The surface covered by the binder was mostly helical, mixing nonpolar and charged side chains and taking in a neighbouring loop. It belonged to a bacterial four-helix bundle protein, and the binder was a nanobody (VHH) of 122 residues. All structures and binding effects described here were computed, and none of the binders was made or assayed.

Target sequence: MTENFQHKELAQGRWFSFDLMEQLGNIGSEVNRAINWKNKSDKQRSTNAFHRALELIYLTVEDKKNRKRLHEILLMREALCDFFVGQNQFKSTDQSWQKYFLQFGYAARRNRL

Starting nanobody sequence: QVQLVESGGGVVQAGGSLRLSCAASGSGITILSMAWYRQAPGNVRRLVAAIFGSGGSTNYEDSVRGRFTISRDNAENTVSLQMNSLKPEDTAIYYCNVAAVNPRRRRLYLSWGQGTQVTVSS

Co-folded model of the target and the binder:
């Protein structure tokens, strides 16, 4: 069984060399993929992209330089989970998430995964 | 709901400086991010700078990096954009944008200011 080389590198330290804006940009790329697959009625690919976004958020929460911002990161995660797998009580939309993550895109381009 | 009050625009000579300000208010909200966008005539609104949460993490459009500084005053939920070494190409309407959550009402807000004109003359 081959292992995910990119995931192993991220877990071993590369993710933690990114600043928070770069981390948020990469999370946003996975969220955009999840939205695009959802709109094409491809539930499997949408769910896979959403789970990759959650993995990146987990690593972002574990990053010690983000300790003073955990409240905002965890609220973002809660609203995102509500959107993709919950009742959408936060009343978010495809457009609201795409606009939110657009703010971080330049940082992600510098350290794109 | 989130209310935004923008200020600080105006007319300035090339090479000059301006400071934009935007104060966000709303009951029970947590600010996820604050940003400045700009729109030149005949163009789409484009990101200029963003700051995440309570500050420290920023993102800049390449054309303003090193000249513009985004900062946040957490006590007043105010975001500022210090614009130095202004060029005629920076002429635009500048808009404040706020992403916020009310965790008790479980609502996500994306709110825009009304815009403030910045004009940089030669």
């Amino acid at each position: 069984m081959t292992e995910n080389f990119q995931h192993k590198e991220l877990a071993q330290g590369r993710w933690f060399s990114f600043d928070l804006m770069e981390q948020l940009g990469n999370i946003g790329s996975e969220v955009n993929r999840a939205i695009n697959w959802k709109n094409k009625s491809d539930k499997q690919r949408s769910t896979n992209a959403f789970h990759r976004a959650l993995e990146l958020i987990y690593l972002t929460v574990e990053d010690k330089k983000n300790r003073k911002r955990l409240h905002e990161i965890l609220l973002m995660r809660e609203a995102l989970c509500d959107f993709f797998v919950g009742q959408n009580q936060f009343k978010s939309t495809d457009q609201s998430w795409q606009k939110y993550f657009l703010q971080f895109g330049y940082a992600a381009r510098r350290n794109r995964l | 709901q989130v209310q935004l009050v923008e200020s600080g625009g105006g007319v300035v000579q090339a090479g000059g400086s301006l400071r934009l300000s935007c104060a966000a208010s709303g009951s029970g909200i947590t600010i996820l991010s604050m940003a400045w966008y700009r729109q030149a005539p005949g163009n789409v609104r484009r990101l200029v700078a963003a700051i995440f949460g309570s500050g420290g993490s920023t993102n800049y459009e390449d054309s303003v990096r090193g000249r513009f500084t985004i900062s946040r005053d957490n006590a007043e939920n105010t975001v500022s954009l210090q614009m130095n070494s202004l060029k005629p190409e920076d002429t635009a309407i500048y808009y404040c944008n706020v992403a916020a959550v009310n965790p008790r009402r479980r609502r996500l807000y994306l709110s825009w200011g009304q815009g403030t004109q910045v004009t940089v003359s030669s």

Residues were numbered sequentially along each chain rather than by an antibody scheme. In the starting model, the binder's CDR2 lay against target L20, M21, R69 and their neighbours, and CDR1 touched target E72, L75 and Q103. CDR3 ran along the target loop from Q89 to S92, while framework residues approached target Q103, Y106 and R110. Each candidate carried one or more swaps in the nanobody and was compared with the current lead, initially the starting design.

The first candidate, N59D/R107G, was predicted to stabilize the complex. In CDR2, N59 had packed on target M21 and hydrogen-bonded to the backbone of target Q103. D59 kept the M21 contact, bonded instead to the backbone of target A107 and formed a salt bridge with target R110. In CDR3, G107 gave up the arginine's packing on target K91 and took over a backbone hydrogen bond to target F90 from binder R106. The charge pairing looked favorable, but neither swap could be credited alone. Both were carried forward.

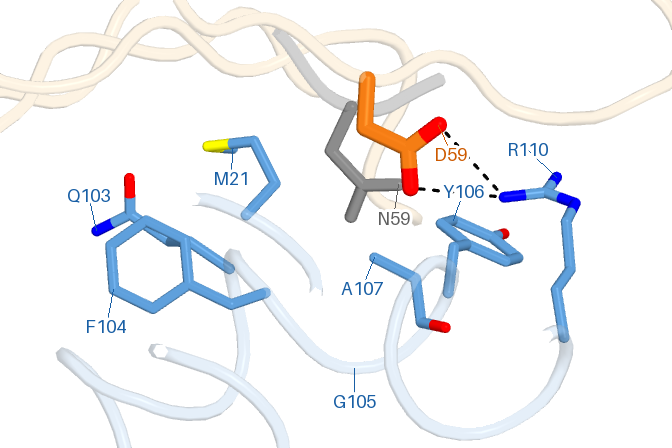
N59D near target M21, Q103, A107 and R110, with the old side chain in gray, the new one in orange and target residues in blue. The close-ups each come from a single predicted structure, whose polar contacts are dashed; some don't hold up in repeat predictions, and the text doesn't count them.

With S57T, computed binding went down sharply. S57 of CDR2 had rested on target L20 and M21, and the threonine variant could not be placed reliably on the target. The extra methyl group may have been hard to accommodate so close to the backbone.

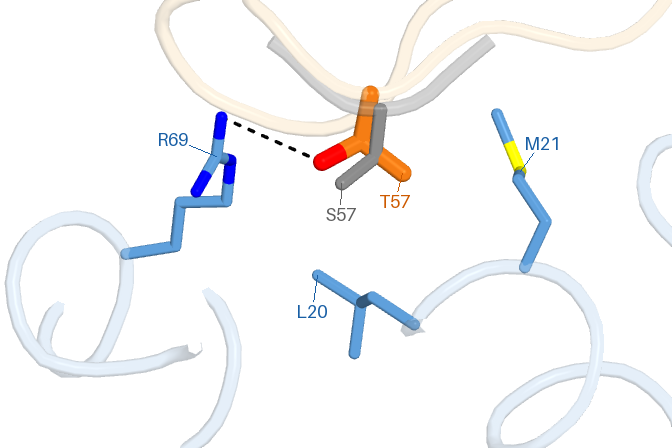
S57T beside target L20, M21 and R69.

For T30G/G55Q, predicted binding was much weaker. T30 in CDR1 had packed on target L75, and the backbone of G55 in CDR2 had hydrogen-bonded to target R69. No dependable complex emerged. Either the lost packing or the loss of glycine's backbone freedom could have been responsible.

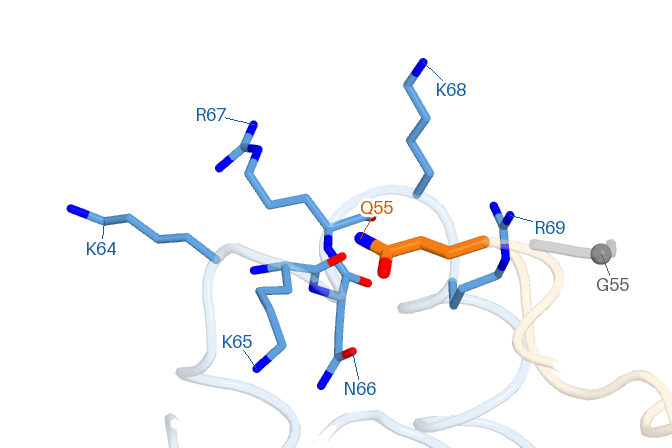
G55Q overlaid on the lead's pose, near target K68 and R69.

S33E was predicted to destabilize the complex greatly. The small CDR1 serine had hydrogen-bonded to target Q103, and with glutamate the binding mode became uncertain. A longer, charged side chain probably could not fit where the hydroxyl had sat.

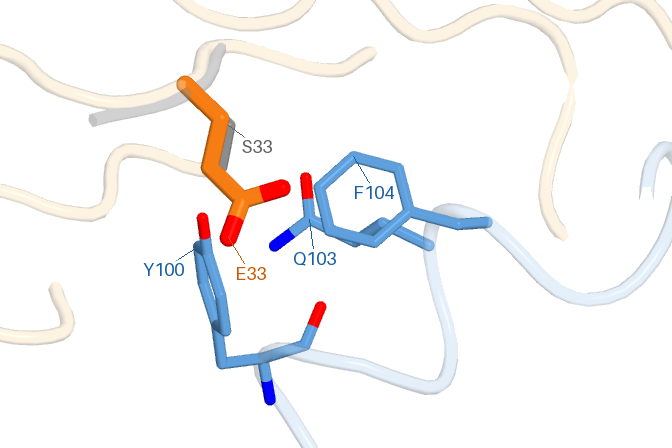
S33E overlaid on the lead's pose, with target Y100, Q103 and F104.

The candidate S33T/R106N gave far weaker predicted binding, and its orientation on the target was unresolved. Threonine retained a hydroxyl that might have reached target Q103, but added a branch, while R106 in CDR3 had only grazed target Q89 and F90 in the current lead. A tight space at position 33 would fit both swaps made there, although R106N could also have contributed.

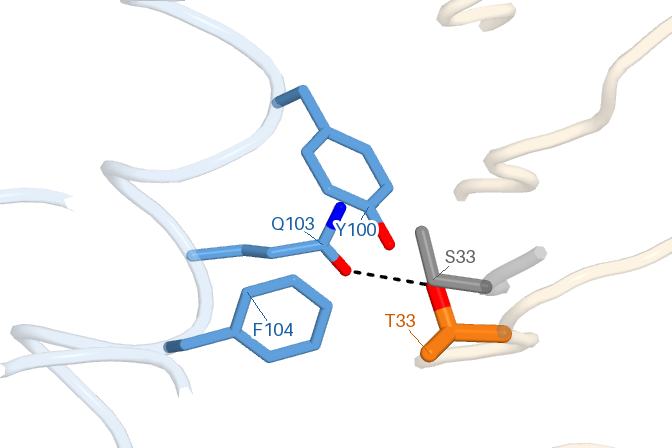
S33T among target Y100, Q103 and F104.

Computed binding fell steeply with F52Y/N102I. F52 of CDR2 had nestled among target L20, L24, I73 and F104, with R69 and E72 also against it, whereas N102 of CDR3 had merely brushed target F90. The variant had no trustworthy pose. The more extensive contacts made position 52 the likelier cause, but this pair could not establish that.

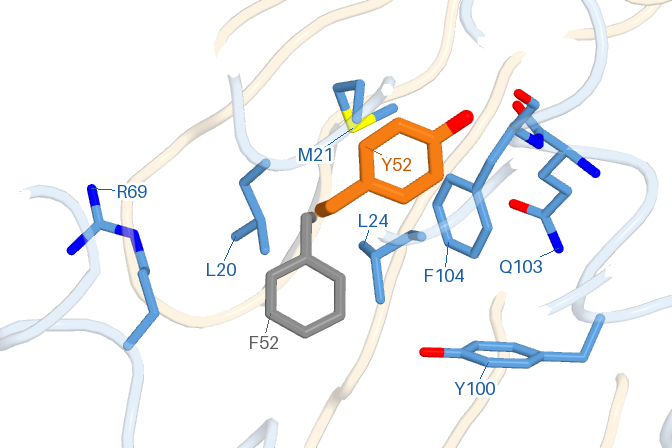
F52Y overlaid on the lead's pose, among target L20, L24, R69 and F104.

A50Y was predicted to destabilize the complex severely. The CDR2 alanine had made only light contact with target M21 and Q103, and the tyrosine variant found no convincing placement. Those sparse contacts evidently did not mean there was room for an aromatic ring.

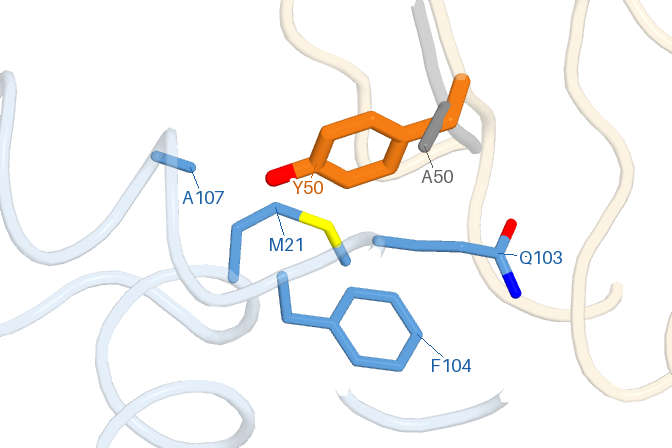
A50Y near target M21, Q103 and F104.

When F52Y was made alone, predicted binding was far weaker. The complex again could not be modelled with confidence, so the added hydroxyl was enough without N102I. The largely nonpolar pocket around target L20, L24, I73 and F104 probably offered it too little space or no good hydrogen-bond partner.

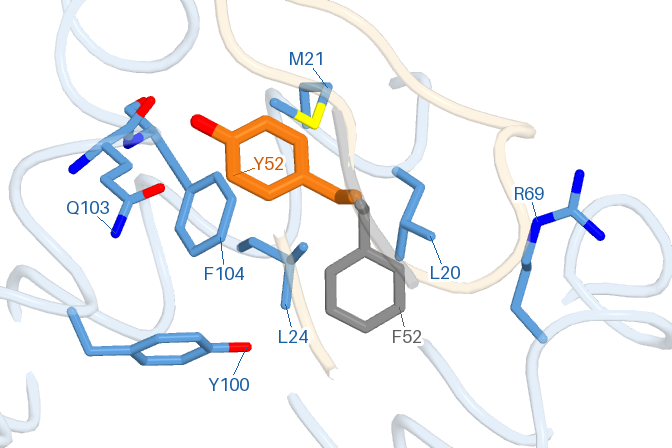
F52Y overlaid on the lead's pose, with target L20, M21, L24 and F104.

F52T/L108D sent computed binding far down, leaving no reliable pose. Threonine removed the ring that had filled the CDR2 pocket, and aspartate put a charge where L108 of CDR3 had packed on target W97. Both swaps traded nonpolar packing for polar groups, and their effects could not be separated.

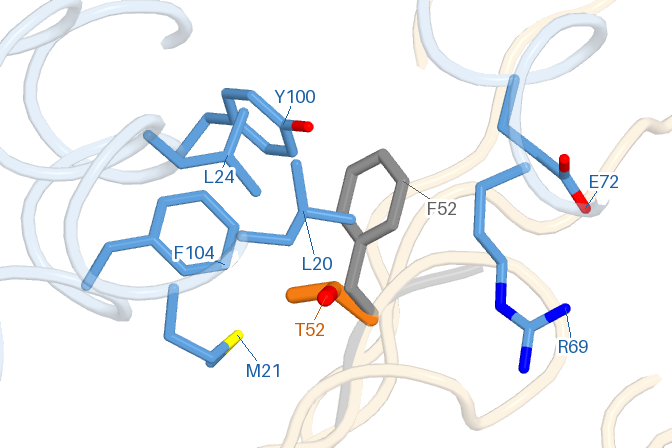
F52T overlaid on the lead's pose, near target L20, L24, E72 and F104.

L110D was predicted to stabilize the complex greatly. The CDR3 leucine had lain against target S96, K99 and Y100, whereas the aspartate concentrated on K99, packing against it and forming a salt bridge. Elsewhere, binder L32 and S33 gained contacts with target Y100, and binder Y37 replaced N97 as a hydrogen-bond partner of target Q103. The bond from binder G107 to target F90 was lost. Pairing with the lysine probably suited this spot better than nonpolar contact and may have helped the neighbouring residues settle. This candidate became the current lead.

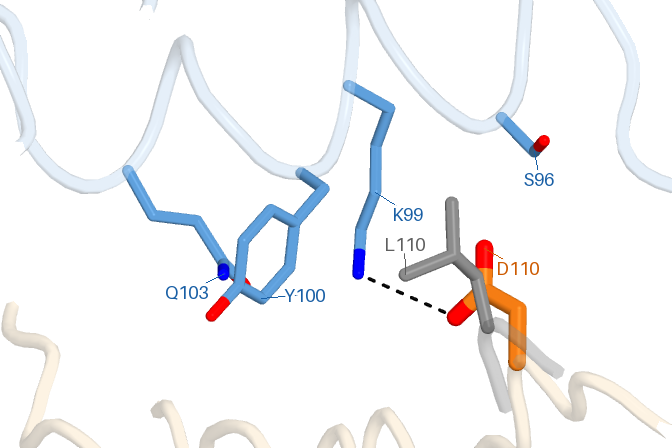
L110D with target S96, K99, Y100 and Q103.

With S57V, predicted binding was much weaker. In the current lead, S57 had hydrogen-bonded to target R69 as well as touching target L20 and M21. Valine packed on all of them but could not make that bond, and the contacts of binder S54 with target E72 and binder V101 with target L75 were reduced or lost. Valine shared threonine's branched shape, so crowding may have compounded the missing hydroxyl.

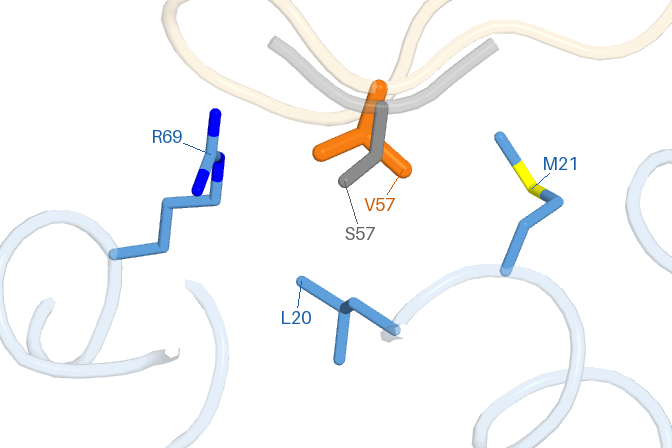
S57V against target L20, M21 and R69.

The reversion D59N left computed binding essentially unchanged. D59 had packed on target Y106 and A107, bonded to their backbone and paired with target R110. Asparagine returned to target M21 and the backbone of Q103, while binder L47 and E61 lost contact with target Y106. The two arrangements appeared interchangeable, so the salt bridge was not essential in this background. The current lead kept D59.

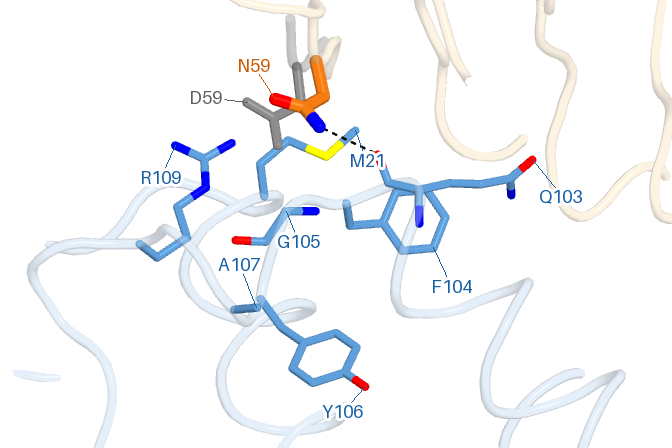
D59N near target M21, Q103, Y106 and A107.

L32Y was predicted to destabilize the complex markedly. L32 of CDR1 had packed on target E72 and Y100, with a backbone hydrogen bond to the latter. With tyrosine the docking became uncertain, perhaps because the long, rigid ring did not fit between those residues.

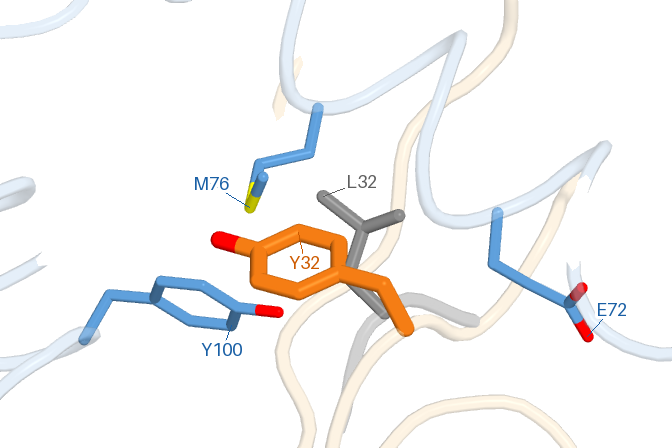
L32Y overlaid on the lead's pose, with target E72, M76 and Y100.

Computed binding went up with the reversion G107R. Glycine had scarcely reached target F90, whereas arginine packed along target K91, and neighbouring binder L108 gained contacts with target A79 and F90. The added packing, and possibly a firmer CDR3 backbone, apparently outweighed the closeness of the positive charges. This cast doubt on whether R107G had helped the first candidate, although the background had since changed. R107 was retained in the current lead.

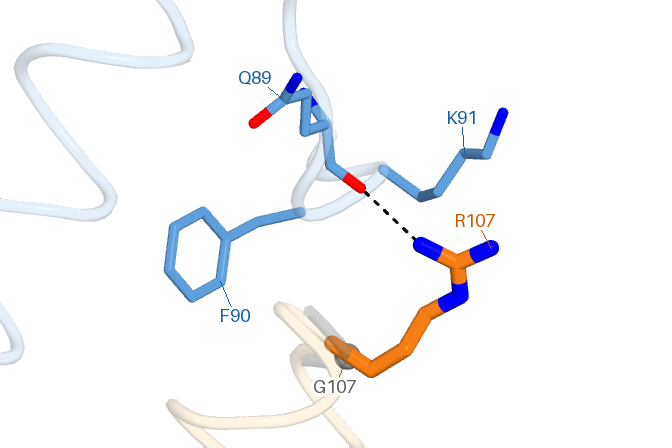
G107R beside target Q89, F90 and K91.

For G53A/G55R, predicted binding was far weaker, and no credible pose was obtained. In CDR2, G53 had lightly touched target E72, and the G55 backbone had bonded to target R69. The loop may have needed the conformations that glycine permits, and the arginine also brought positive charge toward a basic stretch of the target. Neither swap was isolated.

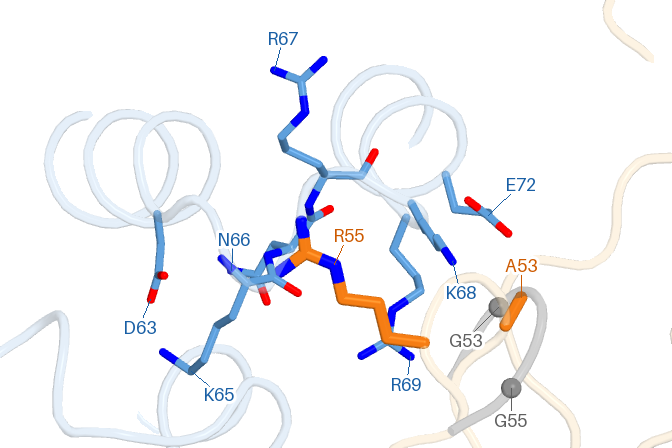
G53A/G55R overlaid on the lead's pose, near target K68, R69 and E72.

S57T, repeated on the current lead, was predicted to destabilize the complex, though less severely than before. Threonine preserved the packing on target L20 and M21 and the hydrogen bond to target R69, and binder F52 and D59 even gained contacts. The contacts therefore did not explain the decline, although a poorly tolerated branch would fit every swap at this position.

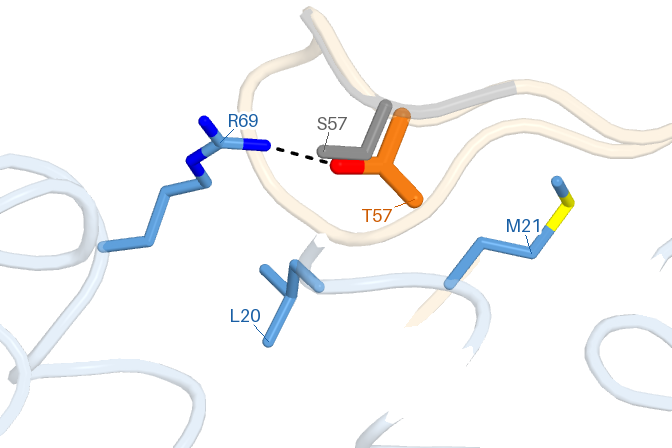
S57T with target L20, M21 and R69.

The best design overall was the one produced by G107R, which differed from the start only by N59D/L110D. Its predicted binding was far stronger than that of the starting nanobody, and its interface was modelled with confidence.

Final nanobody sequence: QVQLVESGGGVVQAGGSLRLSCAASGSGITILSMAWYRQAPGNVRRLVAAIFGSGGSTDYEDSVRGRFTISRDNAENTVSLQMNSLKPEDTAIYYCNVAAVNPRRRRLYDSWGQGTQVTVSS

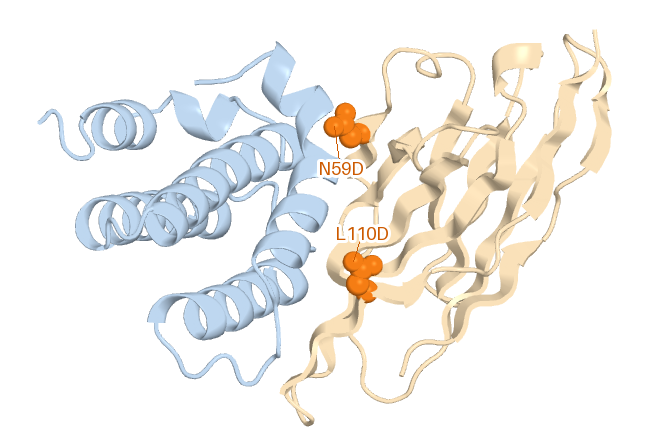
The whole final complex, with the target in pale blue, the binder in pale orange and the side chains changed from the start as orange spheres.

The predictions favored a binder with phenylalanine at 52 filling the pocket of target L20, L24, I73 and F104, and an acidic side chain at 110 facing target K99. Around these they preferred leucine at 32 against target E72 and Y100, serine at 33 and alanine at 50 by target Q103, and serine at 57 bonding to target R69. Arginine at 107 did better than glycine along target K91, and position 59 accepted aspartate or asparagine. Binder T30, G53, G55, R106 and L108 seemed worth keeping, but had been changed only in pairs. The swaps to avoid, by these predictions, were a hydroxyl on the ring at 52, bulky aromatics at 32 or 50, a long acidic side chain at 33 and branched side chains at 57.